The target was a MerR family DNA-binding transcriptional regulator from Enterococcus avium, possibly just one domain of the protein. The binder was a 70-residue minibinder.

Target sequence: MTKGNIYRVIDLARMFAVHPNTIRLYEKLSYISKAQRSKNGYREFTELHVLQLQICRKIFGYPFTKRAIRKTGDALLHAIAKQDWQMSQRRYEDYIAAIRNEIQLAEQAGKILLDWSNTSNTQDDNTEEKRYNRKEVAEIFGVTVEAVRNWERNGPSMQIIANQRRLLTIRRKC

Starting binder sequence: DDDDDDDEDDPDDDIVIEVYERFEERFLNSDDDDSSQVAFSLIWQFLRLYLDSGDEESLEAAAELLDAMD

The site included a target helix carrying N21, L25 and K28, and a stretch from F60 to K71 rich in aromatic and basic side chains. The starting binder laid its first two helices across these, while its acidic N-terminal tail reached the target's Y42 and R43. Its second and third helices also met the target's C-terminal region, from I160 to R171.

All structures and binding effects here came from computation, with nothing measured. Swaps always refer to binder residues, and each was made on the best design so far.

## Design 1: I17D

With I17D, predicted binding went down compared with the starting design. I17, on the first helix, had rested against the target's L25 and K28, and the variant could not be placed reliably. Aspartate might in principle pair with lysine, but a charge beside L25 probably cost more than it offered. The starting design was kept.

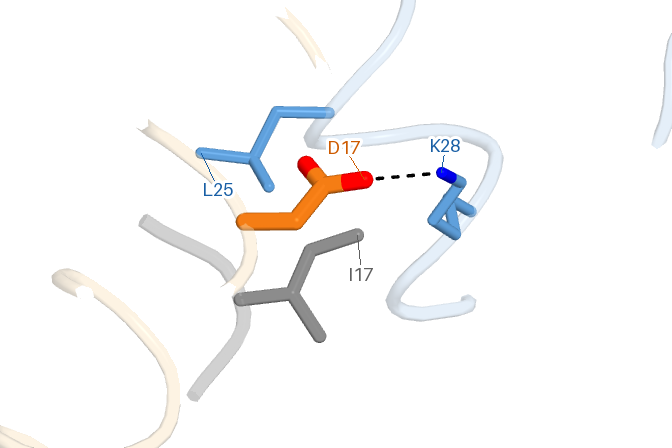
I17D beside target L25 and K28, with the old side chain in gray, the new one in orange and target residues in blue. Dashes in these pictures mark polar contacts in a single prediction; the text goes by what most predictions agree on, which may be fewer bonds.

## Design 2: L28I/L65F

With L28I/L65F in place, the target was predicted to be engaged far worse than by the starting design. L28 had lain along the target's R70 and K71, and L65, on the third helix, against its N163. No dependable complex emerged, so neither isoleucine's earlier branching nor phenylalanine's bulk could be singled out. Both were dropped.

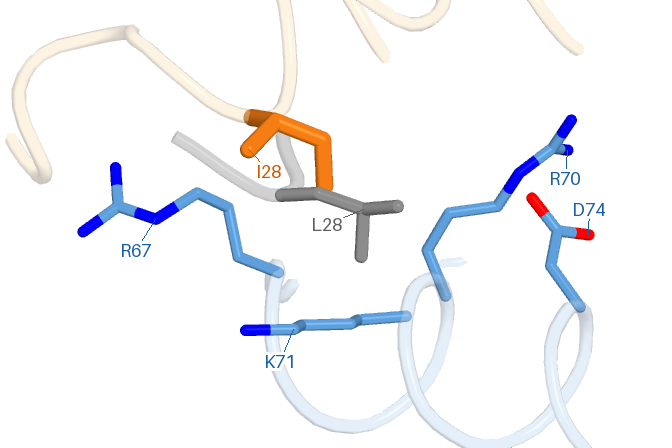
L28I with target R67, R70, K71 and D74.

## Design 3: E24V/S35L

The E24V/S35L pair fell far short of the starting design in predicted binding. E24 had hydrogen-bonded to the target's Y31, despite sitting near the like-charged D74, while S35 had no consistent partner. Valine cannot make that bond, a plausible cost, but the variant's placement was too uncertain to confirm it. Neither swap was kept.

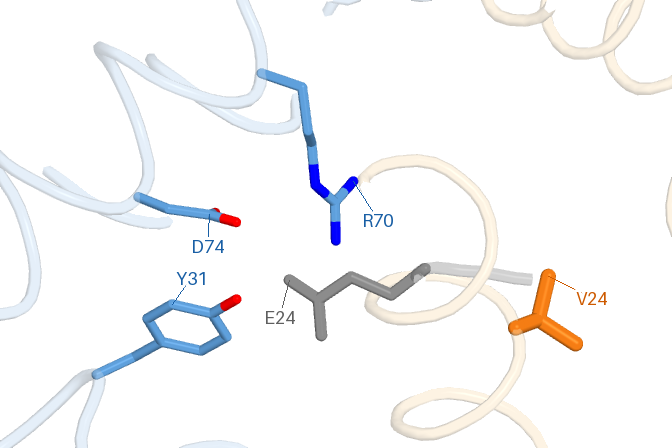
E24V, laid onto the earlier design's pose, with target Y31, R70 and D74.

## Design 4: D7Y/Y20L

D7Y/Y20L left predicted affinity greatly diminished. D7, in the tail, had made a salt bridge and hydrogen bonds with the target's R43. Y20 had set its ring against target L25, L29 and Y31 and hydrogen-bonded to Y31 and R70. The swaps removed a charge and a ring that combined nonpolar and polar contacts, and either could have mattered. The variant lacked a trustworthy binding mode and was discarded.

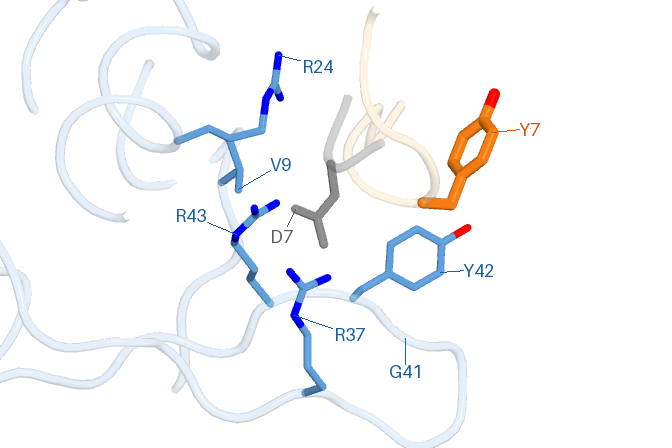
D7Y, laid onto the earlier design's pose, near target R37, Y42 and R43.

## Design 5: D6E/Q45L

Predicted affinity for the D6E/Q45L variant went down. D6 had touched the target's I10 and made a backbone hydrogen bond with its R24. Q45, on the second helix, had met target L167 and hydrogen-bonded to R171, which a leucine side chain cannot do. With the new arrangement unresolved, the cause stayed open, and the starting design remained the best so far.

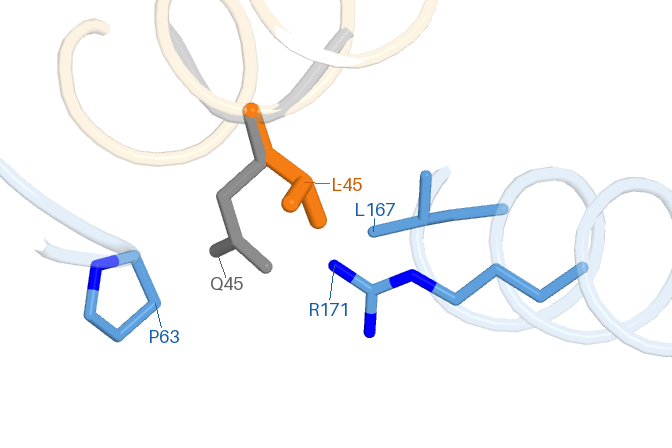
Q45L, laid onto the earlier design's pose, with target P63, L167 and R171.

## Design 6: V16L

I read V16L as a large gain for predicted binding. V16, on the first helix, had only grazed the target's L25, whereas the longer leucine settled against both N21 and L25. It probably filled space that valine could not reach, and leucine also suits a helix better.

Elsewhere, binder E24 gained a salt bridge with target R70, E21 reached L29 and W44 reached P63, while D7 and L42 lost some contact. V16L was carried forward.

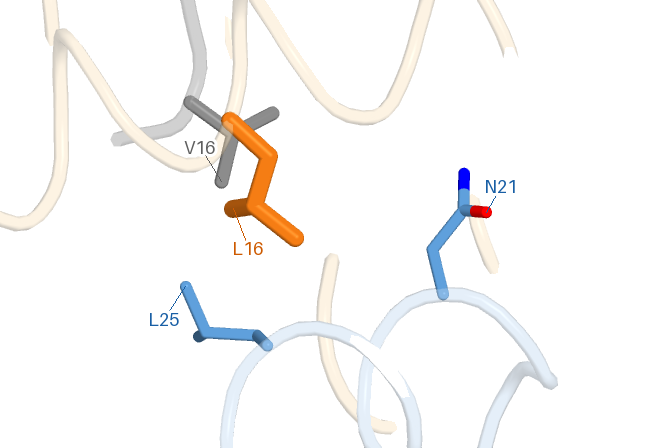
V16L with target N21 and L25.

## Design 7: L28V/F46L

With L28V/F46L, modelled binding dropped sharply. L28 had spanned the target's R70 and K71, but the shorter valine reached only K71, suggesting that length helps cover the nonpolar stems of these basic residues. Neither residue at position 46 made a lasting target contact in this comparison, so its share was unclear. The V16L design was kept.

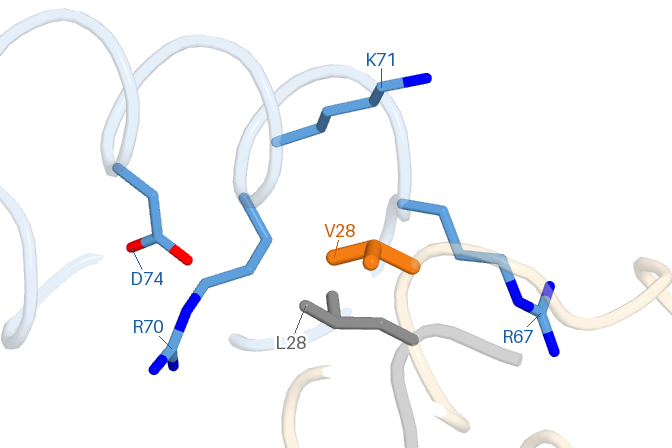
L28V with target R67, R70, K71 and D74.

## Design 8: D7G/D34P

With D7G/D34P, the target was predicted to be engaged about as well as by the best design so far. Glycine gave up D7's salt bridges with target R37 and R43, along with its contact with Y42. On the second helix, position 34 moved from touching target V143 and A147 to G142 and V143. The tail's bridges looked dispensable, unless proline offset their loss. Neither swap was adopted.

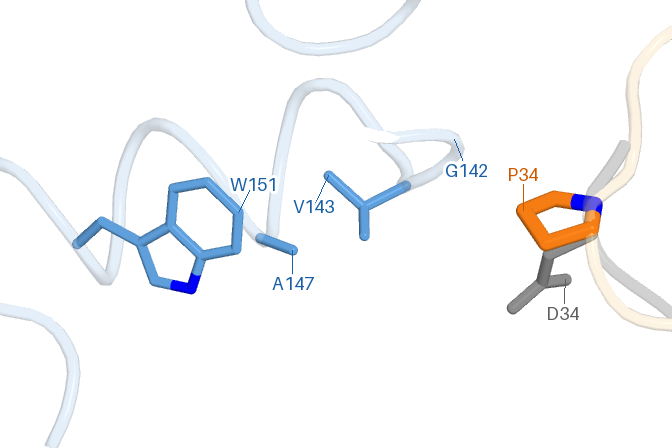
D34P with target G142, V143, A147 and W151.

## Design 9: E24V/G54L

E24V/G54L badly underperformed the best design so far in the prediction. E24 now had a salt bridge with target R70 to lose, and G54, in a loop, had just brushed target H19. No reliable complex was found. This repeated loss with E24V suggested that the glutamate mattered, though it was never changed alone, and leucine may also have strained a loop that needed glycine. Both were dropped.

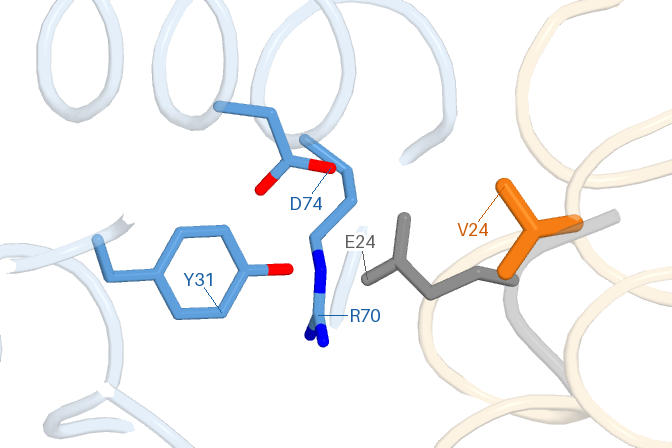
E24V, laid onto the earlier design's pose, with target Y31, R70 and D74.

## Design 10: D3S/L51M

D3S/L51M improved predicted affinity. Position 3 stayed clear of the target before and after. On the second helix, M51 kept leucine's backbone hydrogen bonds with target H19 and T22, and extended its side-chain contact from T22 to L25 and Y26. Binder R48 also gained a hydrogen bond to the backbone of target F60.

Methionine's long, flexible chain seemed the likelier cause, although the pair was not separated. Both swaps were carried forward.

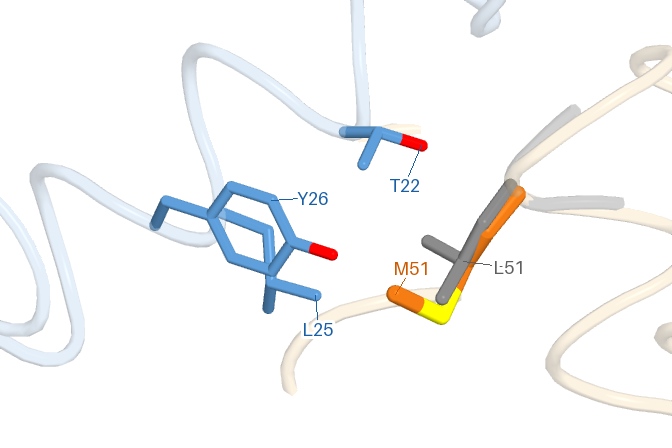
L51M with target T22, L25 and Y26.

## Design 11: D55N

Predicted affinity for the D55N variant fell. D55, in a loop, had touched the target's C174, and the similarly sized but neutral asparagine did not. Binder V38 and S41 lost contact with target I160 and F64, and W44 lost its hydrogen bond to the Y62 backbone, although F27 gained T65. The charge may have helped position the second helix. D55 was retained.

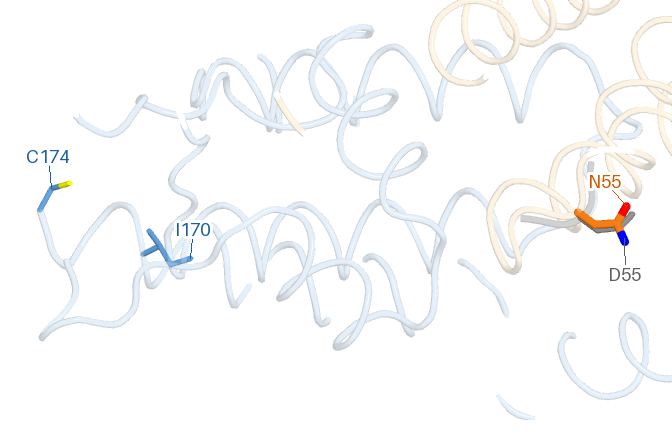
D55N with target I170 and C174.

## Design 12: I17V

To my eye, I17V made little difference to predicted binding. Valine kept the contact with target L25 but no longer reached K28, and some second-helix contacts with the target's C-terminal region disappeared. Taken with I17D, this suggested that a nonpolar group beside L25 mattered more than its exact size. I17 stayed.

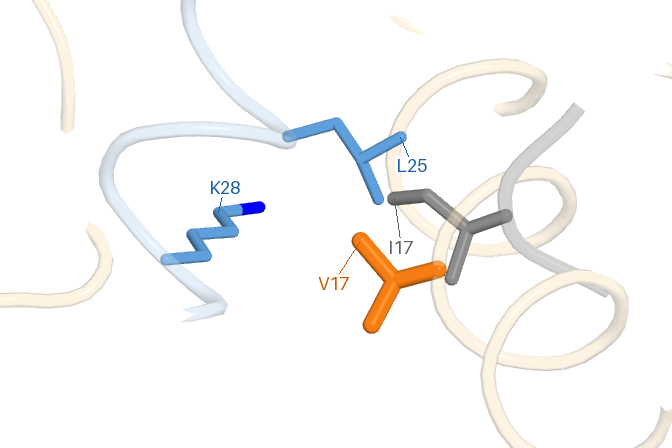
I17V with target L25 and K28.

## Design 13: Y20W/R48N

With Y20W/R48N, computed binding stayed about level. Tryptophan kept the contacts with target L25, L29 and Y31, added F60, and hydrogen-bonded to Y31 instead of R70. Asparagine lost R48's hydrogen bonds to the target backbone at F60, G61 and Y62, and binder M51 lost contact with L25. The larger ring may have offset those losses, or both swaps may have been mild. Neither was adopted.

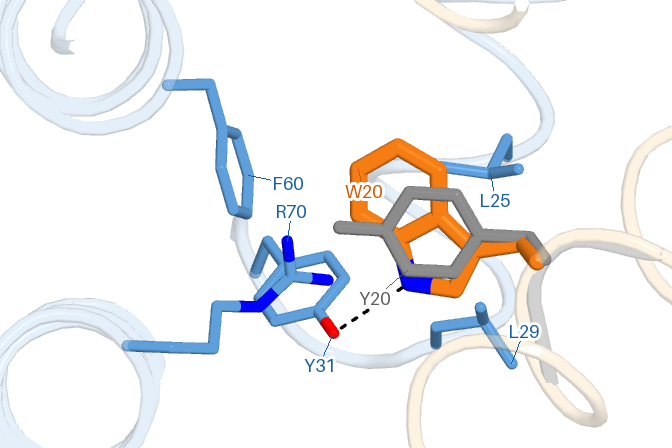
Y20W with target L25, L29, Y31, F60 and R70.

## Design 14: E57I

With E57I, the modelled binder engaged the target less well than the best design so far. E57, on the third helix, had formed a salt bridge with target R166 and touched I170, and isoleucine did neither. Binder V38 and Q45 also lost contacts, so the bridge may have steadied this side of the complex. E57 was retained.

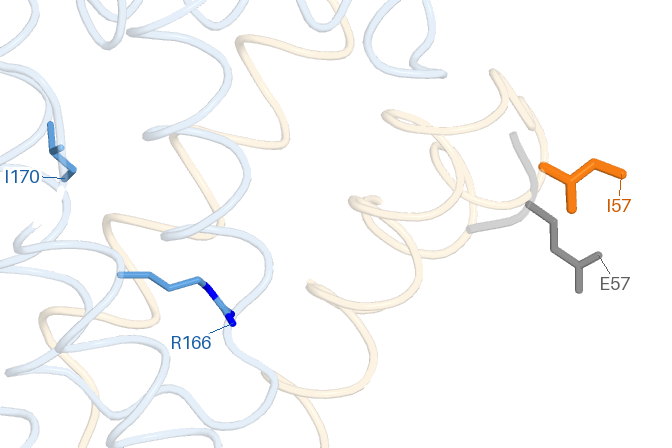
E57I with target R166 and I170.

## Design 15: S30D/F46L

S30D/F46L stood far below the best design so far in predicted binding. The binder shifted, position 30's backbone hydrogen bond moved from target R67 to K71, and binder D32 lost its salt bridge with R67. F46 had here lain against target R166, L167 and I170, contacts that the smaller leucine lost. F46L had now appeared in another large loss, but again with a partner, so blame could not be assigned. Both were dropped.

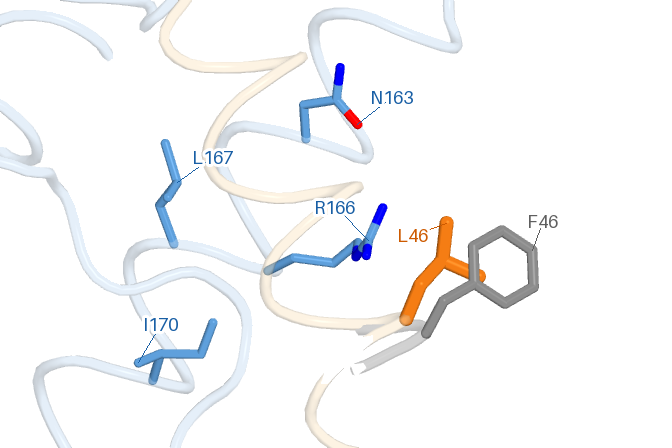
F46L with target N163, R166, L167 and I170.

## Design 16: D4E/Q37L

D4E/Q37L diminished predicted affinity. In the tail, E4 gained a backbone hydrogen bond with target R24 where D4 had no regular partner. Position 37, on the second helix, traded a glancing contact with target F64 for one with R67. These local changes did not explain the decline, though binder V38 and Q45 again lost contacts. Neither swap was kept.

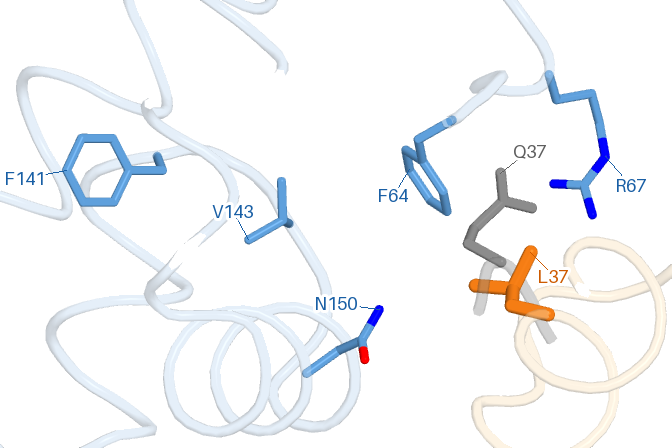
Q37L with target F64, R67, F141, V143 and N150.

## Design 17: D7Q/D13F

Predicted affinity for the D7Q/D13F variant went up. Glutamine abandoned D7's salt bridges with target R37 and R43 and only skimmed R24. On the first helix, D13 had touched just R24, whereas phenylalanine lay across target N21, R24 and L25. The ring probably extended the nonpolar cover beside L16 and I17. This fitted the earlier tolerance of D7G, although F13 was not tested alone. Both swaps were carried forward.

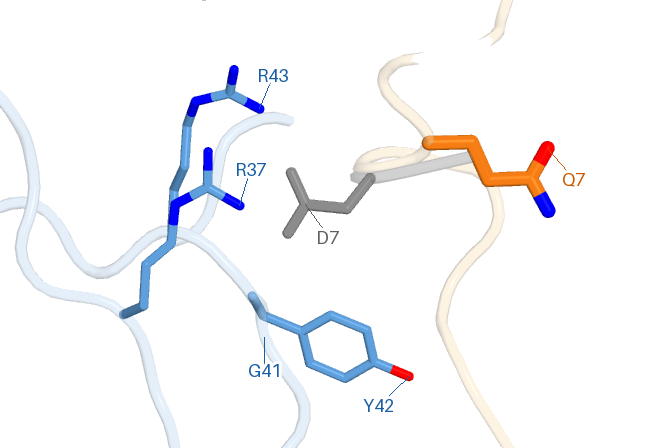
D7Q with target R37, G41, Y42 and R43.

## The best design

Design 17 was the best overall, carrying D3S/D7Q/D13F/V16L/L51M. Its predicted binding was far better than at the start, and its interface was modelled with confidence.

Final binder sequence: DDSDDDQEDDPDFDILIEVYERFEERFLNSDDDDSSQVAFSLIWQFLRLYMDSGDEESLEAAAELLDAMD

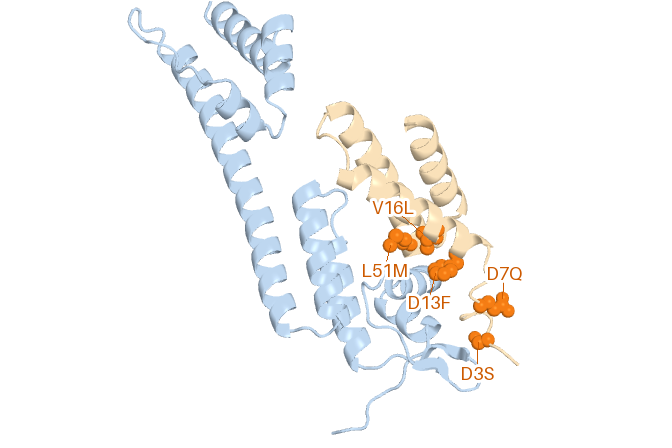
The whole final complex, with the target in pale blue, the binder in pale orange and the side chains that differ from the start as orange spheres.

## What this target wants from a binder

Above all, the predictions favored nonpolar cover around the target's L25. Every improvement added contact there, through leucine at binder position 16, methionine at 51 or phenylalanine at 13, although only V16L was isolated. Position 17 accepted isoleucine or valine. At position 20, an aromatic ring able to hydrogen-bond suited target L25, L29 and Y31.

The target's F60 to K71 stretch carried much of the remaining interface. Binder F27, F40 and W44 supplied aromatic contacts, L28 lay along R70 and K71, and R48 bonded to the target backbone, though it was replaceable alongside Y20W. Binder E24, D32 and D52 paired with target R70, R67 and R57, respectively. Of these positions, 27, 32, 40, 44 and 52 were never varied.

The predictions argued against aspartate at 17 and against D55N or E57I, even though positions 55 and 57 were absent from the final interface. Paired swaps also gave reason to avoid valine at 24, isoleucine or valine at 28, and leucine at 20 or 46. The tail's charge at position 7 appeared expendable.